Antibody variants against the competence protein ComEA

A helix of the target carries an arginine that meets both antibody chains at once, with glutamates on either side of it and an exposed phenylalanine one turn away. The target is competence protein ComEA from Alphaproteobacteria, and the binder is an antibody Fv. All structures here are predicted, and every change in binding is a model's assessment of those structures, not a measurement.

Target sequence: MIDLNAATAEELDSVPMLKGHGFEIVRYREERGRFTSLRQLDEVPGLSGKTDGVSDRVTVDDQGNPEVRSR

Starting design: VH: QVQLVQSGAEVKKPGASVKVSCKASGYTFTDLAMHWVRQAPGQGLEWMGRIGPYNGDPKYAPRLQDRVTMTRDTSTSTVYMELSSLRSEDTAVYYCARIGFFGDDSRYGFWYWGQGTTVTVSS VL: DVVMTQSPLSLPVTLGQPASISCKSSQSLYYYDRKTGLNWFQQRPGQSPRRLIYKVSNRSSGVPDRFSGSGSGTDFTLKISRVEAEDVGVYYCMQDFNPIYTFGQGTRLEIK

Predicted starting complex, target first:
């Protein structure tokens, strides 16, 4: 499992549905704040509607804040 | 439209600290990271660091990290940059800057800049 | 840190003539052969900087088409096809590819 909030752009690009978008994911979390849900990947330039099955490969593993992602 | 409005000019002695504010406002205001960039007289731009949105996780330029602190007050939409142990070479205009929220045209580089705050450090 | 090196640092130009400013990065800013992480700013005398170009070659809204950006890997160029009086100022490249952002030294453009 690759952590969206800690992984490098290169590590994110190792995930097939994220390949070529690792830079934009890192920029998103640096400018807009840490991911609290995988749904936020739809807000990343180039990824809207392209992240089916991503939960098998990536996580937002924040043990102190498990319910922030929902709303 | 987003406006970044900074606090007024400051004159300080060597060894003091300065705290500059940057207030964000506008119809499309959102919590985004705020960056600080300074420019000494006749010199180029130097990125100092940024304060993240929400919890305000900072990231600082390595050259300044021992002396700079950036904080955030979300209730007033204001960010602060504090520089301690001031030296004459810290005399500069200090800018806050950030990306925009919508569209690719505004999401890269610094689309919005504050007006600048002059800090003068002199004996 | 990614070091950004501009040349020339001073650029006197005759009105109506072209100008070209080089910016070199200490590491590649290309990502899967895509233009990323390189921006150009203009600072007119007495003003805050403004963004001219983002992602190597995209002009900001309101920037005249006489400004163009290009580049690959570590070598980037800002061109002004015909310099006008309002183009006087200092031009900076900046990389936002790395989370620690860095600027070039600046190029002062003047009308001779």
């Amino acid at each position: 499992m690759i952590d969206l909030n800690a992984a490098t752009a290169e590590e994110l690009d190792s995930v097939p549905m994220l390949k070529g978008h690792g830079f934009e994911i890192v920029r998103y979390r640096e400018e807009r704040g840490r991911f609290t849900s995988l749904r936020q990947l739809d807000e990343v330039p180039g990824l809207s509607g392209k992240t089916d099955g991503v939960s098998d490969r990536v996580t937002v593993d924040d043990q102190g804040n498990p319910e922030v992602r929902s709303r | 439209q987003v406006q970044l409005v900074q606090s007024g000019a400051e004159v300080k002695k060597p060894g003091a600290s300065v705290k500059v504010s940057c207030k964000a406002s506008g119809y499309t205001f959102t919590d985004l990271a705020m960056h600080w960039v300074r420019q000494a007289p006749g010199q180029g731009l130097e990125w100092m660091g940024r304060i993240g949105p929400y919890n305000g996780d900072p990231k600082y330029a390595p050259r300044l990290q021992d002396r700079v602190t950036m904080t955030r007050d979300t209730s007033t939409s204001t960010v602060y940059m504090e520089l301690s142990s001031l030296r004459s070479e810290d005399t500069a205009v200090y800018y806050c800057a950030r990306i925009g929220f919508f569209g690719d045209d505004s999401r890269y580089g610094f689309w919005y800049w504050g007006q600048g705050t002059t800090v003068t450090v002199s004996s | 840190d990614v070091v950004m090196t501009q040349s020339p640092l001073s650029l006197p130009v005759t009105l109506g003539q072209p100008a070209s400013i080089s910016c070199k990065s200490s590491q590649s800013l290309y990502y899967y052969d895509r233009k990323t992480g390189l921006n150009w700013f203009q600072q007119r005398p007495g003003q805050s900087p403004r963004r001219l170009i983002y992602k190597v070659s995209n002009r900001s809204s309101g920037v005249p088409d006489r400004f163009s950006g290009s580049g690959s890997g570590t070598d980037f160029t800002l061109k002004i096809s015909r310099v006008e009086a309002e183009d006087v100022g200092v031009y900076y490249c900046m990389q936002d590819f790395n989370p620690i952002y860095t600027f070039g030294q600046g190029t002062r453009l003047e009308i001779k």

Numbering is sequential along each chain. Antibody residues are marked heavy or light, and residues without a chain name belong to the target. The arginine is Arg27, which forms a salt bridge with light Asp96. The light chain covers Asp13, Gly20 and Phe23, while the heavy chain gathers around Glu30, Glu31 and Arg32. Each mutant is built on and compared with the reference, the best design so far, beginning with the starting design.

The first mutant combines light Y32F and light R34T. Light Tyr32 rests against Asp13, Lys19 and Gly20, and light Arg34 hydrogen-bonds to the Gly20 backbone. Predicted binding is essentially unchanged, and the reference stays. The phenylalanine keeps the same packing while the threonine makes no lasting contact, suggesting that neither the tyrosine hydroxyl nor the arginine's bond is essential.

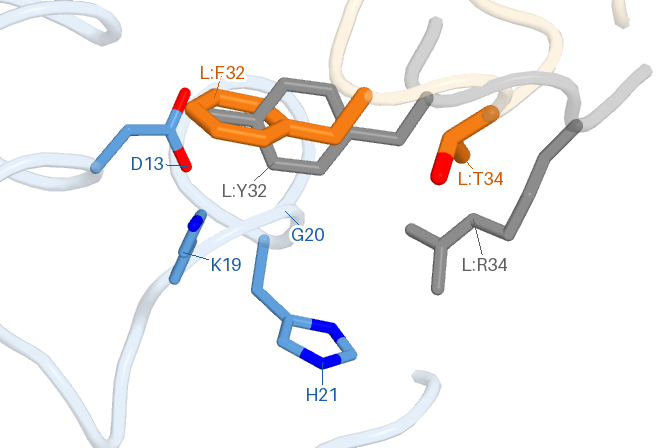
Light Y32F and light R34T beside Asp13, Lys19, Gly20 and His21, with old side chains gray, new ones orange and target residues blue. Throughout, dashed lines are the polar contacts of just the one model drawn; the discussion ignores those that don't recur across predictions.

Next, light Y32R replaces the same ring, while light Y101G removes a tyrosine that hydrogen-bonds to Arg27 and Glu31. This mutant scores below the reference. The model cannot place it reliably, so its contacts are unknown and neither replacement can be singled out.

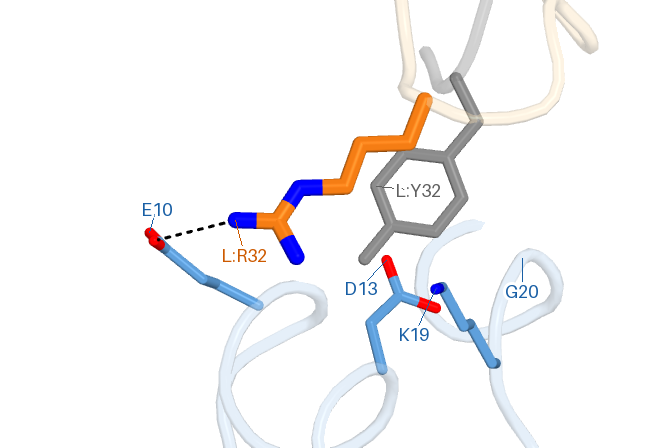
Light Y32R with Glu10, Asp13, Lys19 and Gly20 of the target.

Heavy R107Y changes an arginine that bonds through its backbone to Arg27, hydrogen-bonds to the Glu43 backbone, touches Pro45 and lies near the like charge of Arg32. The replacement is predicted to be harmless but brings no gain, and it is not kept. The tyrosine retains the Arg27 bond and lies against Arg27, Tyr28, Arg32 and Pro45. Added packing and relief of repulsion may offset the lost Glu43 bond.

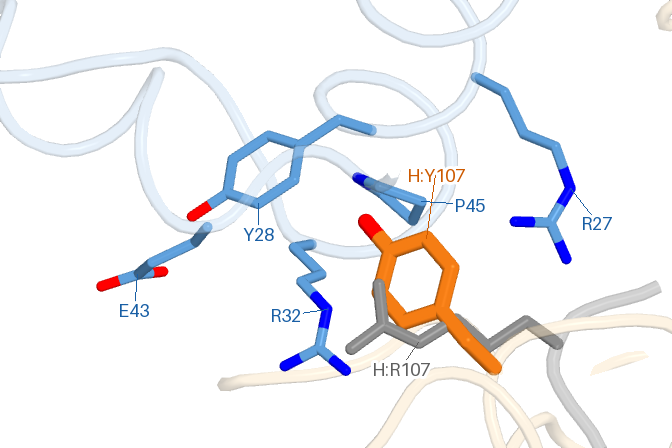
Heavy R107Y among Arg27, Tyr28, Arg32, Glu43 and Pro45.

Light G37Q and light Y101K come together. Light Gly37, in CDR-L1, has no stable contact, whereas light Tyr101, in CDR-L3, bonds to Arg27 and Glu31. Predicted binding is stronger, and both replacements enter the reference. The glutamine packs against Phe23 and hydrogen-bonds to Arg27, while the lysine only grazes Glu30. Light Lys35 also takes over the Gly20 bond from light Arg34. The glutamine's contacts offer a plausible explanation, but neither replacement is tested alone.

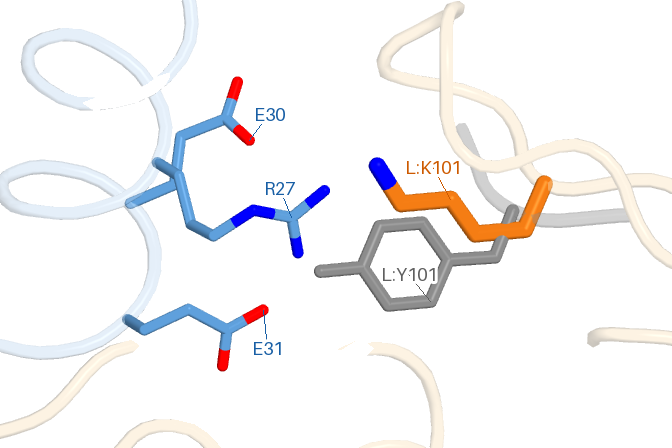
Light Y101K near Arg27, Glu30 and Glu31.

Heavy Y108L is paired with light F97P. Heavy Tyr108, in CDR-H3, hydrogen-bonds to Glu24 and lies against Glu24 and Arg27, and light Phe97 touches Phe23. The pair scores far below the reference and has no dependable modelled pose. Losing two aromatic contacts could be responsible, and proline may also distort CDR-L3.

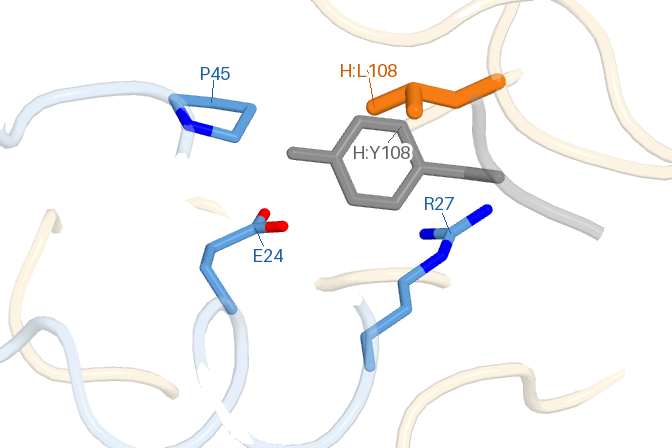
Heavy Y108L with Glu24, Arg27 and Pro45.

Heavy Y108M alters only the tyrosine that faces Glu24 and Arg27. Predicted binding is greatly reduced, and the model finds no convincing placement. Methionine has neither a flat ring nor a hydroxyl, so hydrophobic bulk alone seems insufficient against these charged residues.

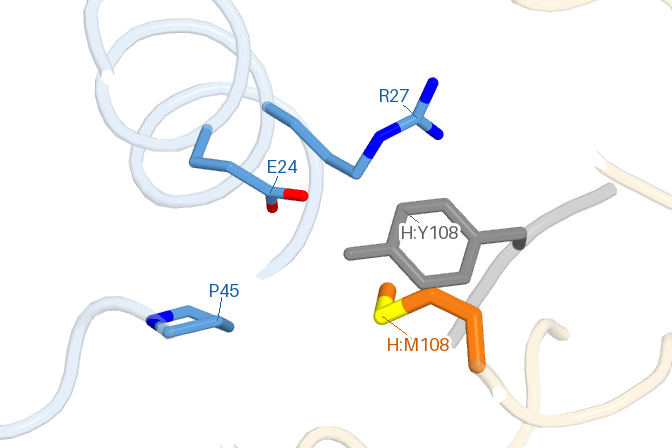
Heavy Y108M laid onto the earlier design's pose, with Glu24, Arg27 and Pro45.

Light Y32N puts a small amide in place of the ring over Asp13, Lys19 and Gly20. The mutant is predicted to bind worse. The asparagine merely brushes Gly20, and a new bond from light Lys35 to His21 apparently does not repay the lost packing.

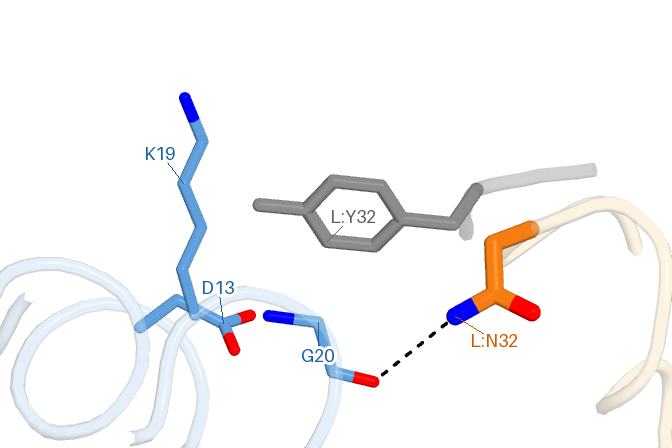
Light Y32N beside Asp13, Lys19 and Gly20.

Light Y31Q replaces the neighbouring tyrosine, which packs against Asp13 and Phe23 and hydrogen-bonds to Asp13 and the backbone of Gly22 and Phe23. Predicted binding is weaker. The glutamine keeps only the Phe23 packing, while light Tyr32 loses Asp13 and heavy Tyr54 loses Gly33. The rigid ring probably holds its hydroxyl among bonding partners that a flexible amide fails to engage.

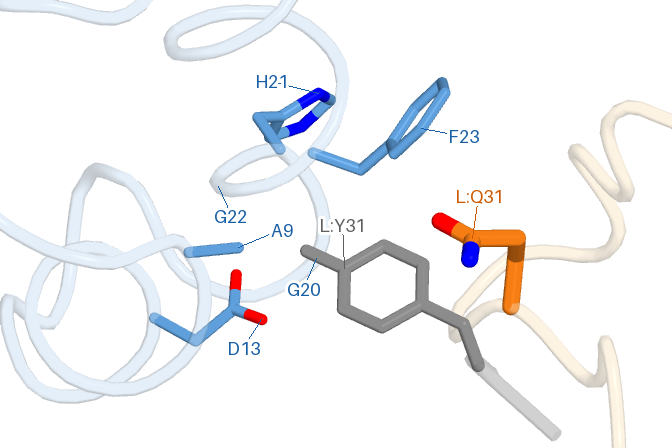
Light Y31Q with Asp13, Gly20, Gly22 and Phe23.

With light Y32S, the ring covering Asp13, Lys19 and Gly20 gives way to serine. This replacement is predicted to be harmful. The serine has no persistent contact and heavy Tyr108 leaves Arg27, although light Lys35 again bonds to His21. Like asparagine, serine appears too small to cover this patch.

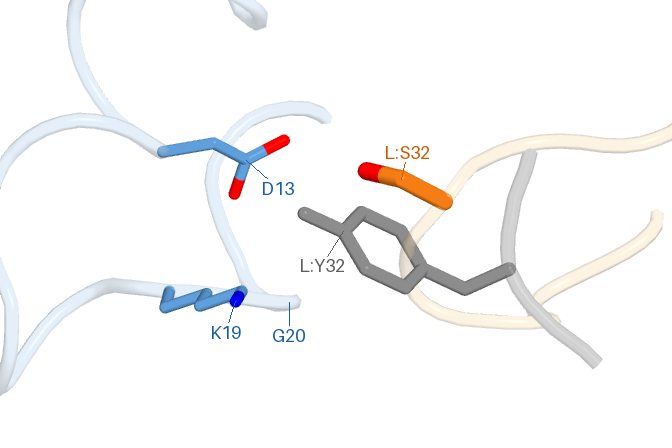
Light Y32S beside Asp13, Lys19 and Gly20.

Heavy L32V shortens a leucine that touches Arg32, and heavy Y108D accompanies it, replacing the tyrosine against Glu24 and Arg27. The mutant scores below the reference, with no trustworthy pose. An aspartate could be repelled by Glu24, but its effect cannot be separated from the valine's.

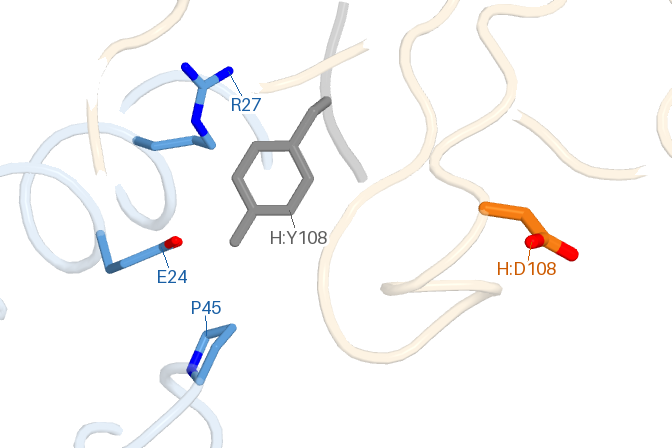
Heavy Y108D laid onto the earlier design's pose, with Glu24, Arg27 and Pro45.

Heavy D31N neutralizes a CDR-H1 aspartate that only skims Glu31 and Arg32. Predicted binding is about the same, so the reference stands. The asparagine makes no steady contact, as suits a peripheral position. Heavy Tyr54 loses Gly33 and heavy Tyr108 loses Arg27 at no evident cost.

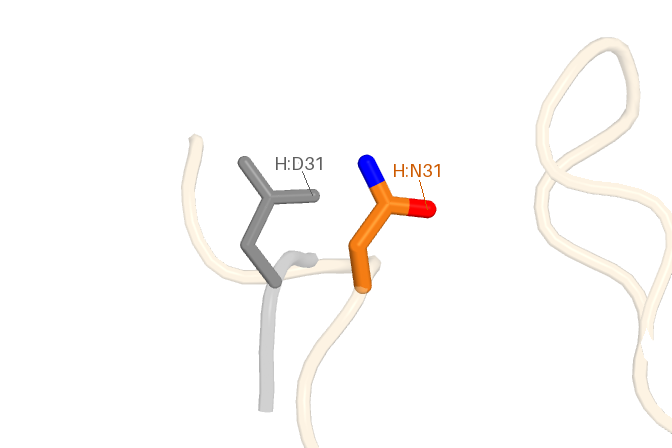
Heavy D31N, with no target residue close enough to be drawn.

Light K35P replaces the CDR-L1 lysine that hydrogen-bonds to the Gly20 backbone. The mutant scores above the reference and takes its place. The proline itself stays off the target. Elsewhere, heavy Arg50 gains packing on Glu30 and light Arg34 on His21, but heavy Arg107 loses Pro45, heavy Tyr108 loses Arg27, and light Lys101 nears the like charge of Arg27. These mixed changes do not explain the gain, though proline may steady a useful loop shape.

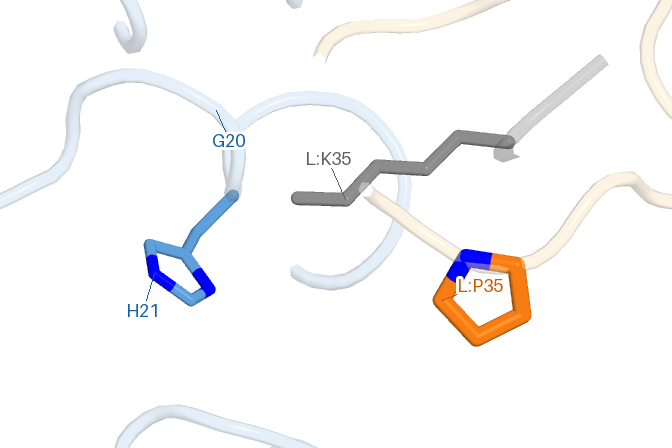
Light K35P near Gly20 and His21.

Light Y32W enlarges the ring that sits on Asp13, Lys19 and Gly20. Predicted binding is much weaker, and no reliable pose emerges. The indole may be too bulky. With phenylalanine tolerated and smaller residues disfavored, the position seems to suit a single six-membered ring.

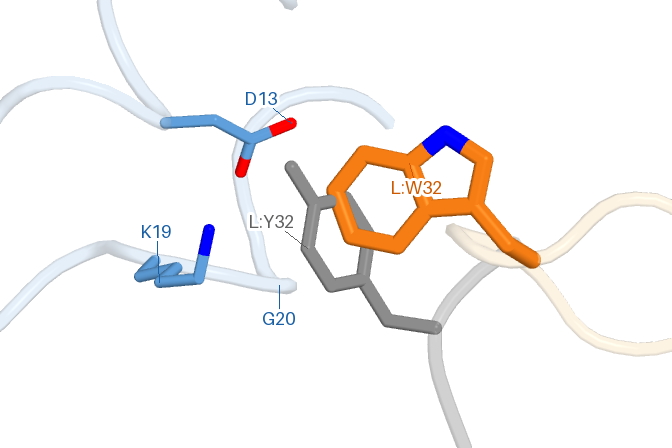
Light Y32W beside Asp13, Lys19 and Gly20.

Light F97L exchanges the CDR-L3 ring against Phe23 for a branched aliphatic side chain. Predicted binding is reduced. The leucine makes no lasting contact, though heavy Tyr108 regains Arg27. Reaching Phe23 from here probably takes the longer, flatter side chain.

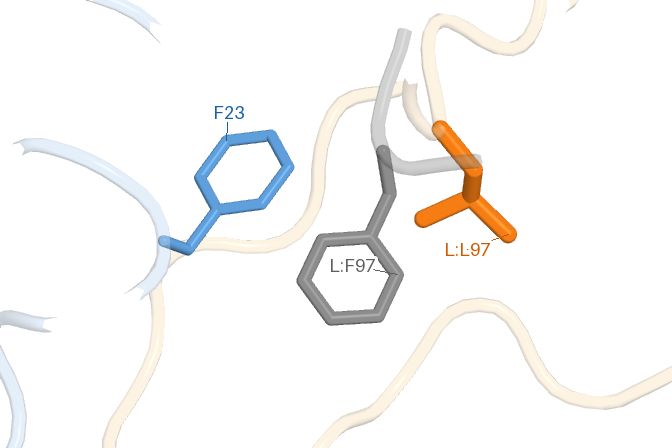
Light F97L with the target's Phe23.

Heavy I99Y replaces an isoleucine at the base of CDR-H3 that rests on Glu31. The mutant is predicted to bind worse. The tyrosine touches both Glu31 and Arg32, but the antibody adopts a different pose, suggesting that the larger residue does not fit the original arrangement.

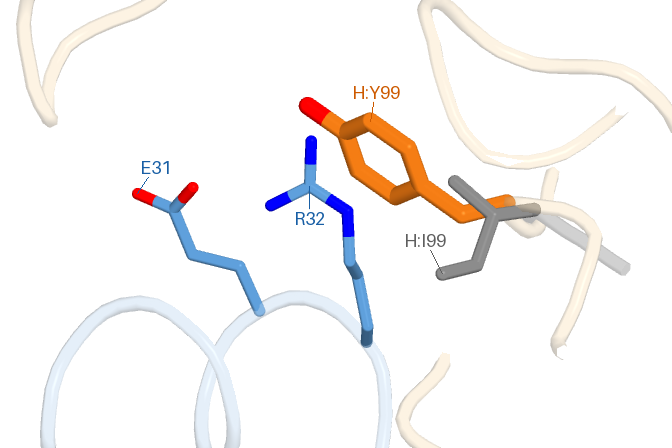
Heavy I99Y with Glu31 and Arg32, the old binder laid onto the new pose.

Heavy G103Y adds a side chain at a CDR-H3 glycine with no stable target contact. Predicted binding is greatly improved, and this mutant becomes the reference. The tyrosine hydrogen-bonds to Arg32 and the Glu43 backbone and packs against Pro45. Heavy Asp57 gains a salt bridge with target Arg34, heavy Phe102 gains packing on Arg27, and heavy Arg107 no longer sits by Arg32, while light Arg34 leaves His21. The benefit likely reflects both the new ring's contacts and these wider adjustments.

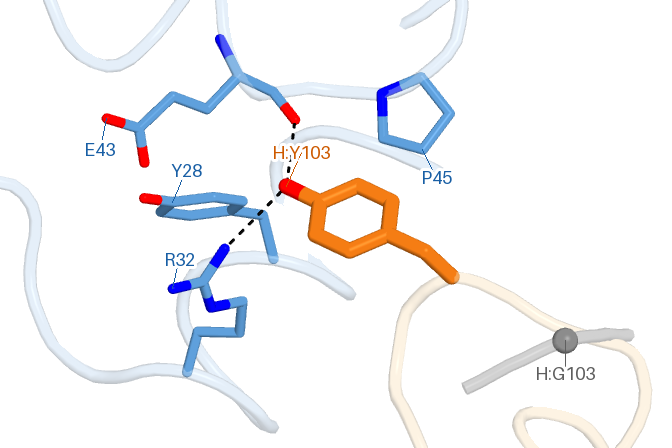
Heavy G103Y with Tyr28, Arg32, Glu43 and Pro45, the old binder laid onto the new pose.

Heavy Y54L and heavy D57N both fall in CDR-H2, where heavy Tyr54 lightly touches Arg32 and heavy Asp57 packs and pairs with target Arg34. The mutant scores far below the reference. Neither new residue holds a contact. Heavy Tyr103 shifts its packing from Pro45 to Arg32, and light Phe97 loses Phe23. The broken salt bridge is a likely contributor, but the leucine may share responsibility.

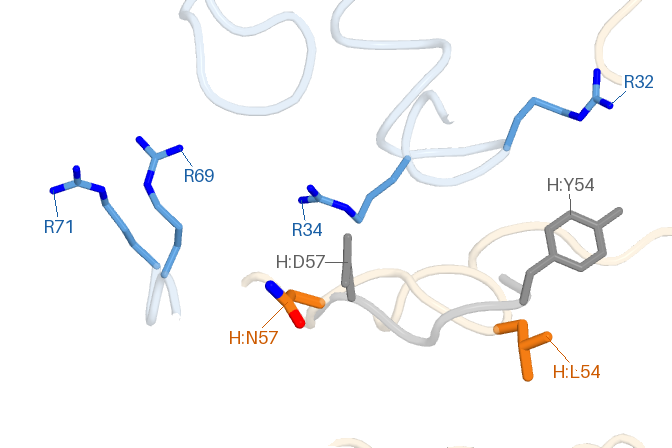
Heavy D57N and heavy Y54L with the target's Arg32, Arg34, Arg69 and Arg71.

Heavy R107F replaces an arginine that now forms a salt bridge with Glu24 and bonds through its backbone to Arg27, close to that residue's like charge. Predicted binding is weaker. The phenylalanine keeps the backbone bond and packs against Glu24, Arg27, Tyr28 and Pro45, but the pose shifts. Heavy Tyr108 gains a bond to Glu24 and heavy Gly109 one to Arg27, while heavy Asp57 loses target Arg34 and heavy Arg50 its packing on Glu30. The lost salt bridges may outweigh the gains. Both were absent when tyrosine was tolerated here, which could explain the difference.

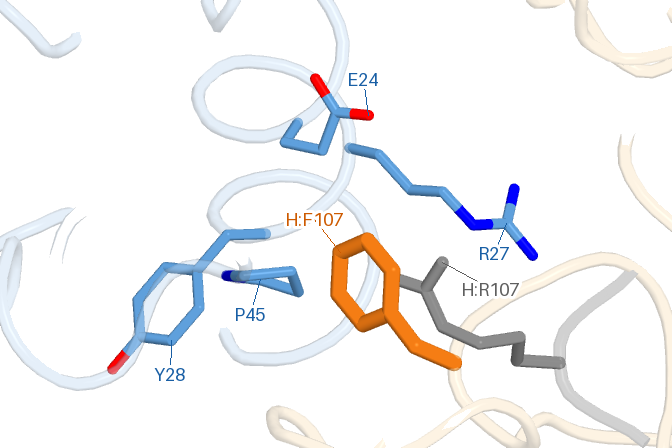
Heavy R107F among Glu24, Arg27, Tyr28 and Pro45.

The best design overall carries light K35P, light G37Q, light Y101K and heavy G103Y. It is predicted to bind far better than the starting design, and its interface is modelled with confidence.

Final design: VH: QVQLVQSGAEVKKPGASVKVSCKASGYTFTDLAMHWVRQAPGQGLEWMGRIGPYNGDPKYAPRLQDRVTMTRDTSTSTVYMELSSLRSEDTAVYYCARIGFFYDDSRYGFWYWGQGTTVTVSS VL: DVVMTQSPLSLPVTLGQPASISCKSSQSLYYYDRPTQLNWFQQRPGQSPRRLIYKVSNRSSGVPDRFSGSGSGTDFTLKISRVEAEDVGVYYCMQDFNPIKTFGQGTRLEIK

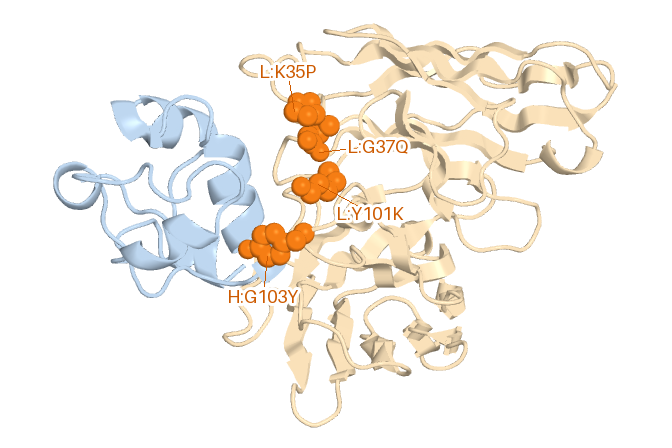
The whole final complex, with the target pale blue, the binder pale orange and side chains that differ from the start as orange spheres.

Against this target, the predictions favor well-sized aromatic residues at both ends of the site. On the light side, these are light Tyr31 bonding to Asp13 and the nearby backbone, tyrosine or phenylalanine at light 32, and light Phe97 against Phe23. Light Pro35 is also favored, as are light Gln37 and light Lys101 as a pair. On the heavy side, the clearest gain is heavy Tyr103 reaching Arg32, Glu43 and Pro45. Heavy Tyr108 is worth keeping too: every mutant replacing it scores lower, although it is not among the final design's steady contacts.

The modelled interface also answers the target's charges, pairing light Asp96 with Arg27, heavy Arg50 with Glu30, heavy Arg107 with Glu24 and heavy Asp57 with target Arg34, while heavy Ala33 and heavy His35 hydrogen-bond to Glu31. Most of these are not tested individually. The predictions disfavor small or non-aromatic substitutes for the contacting rings, oversized residues at light 32 or heavy 99, and extra packing that comes at the expense of salt bridges.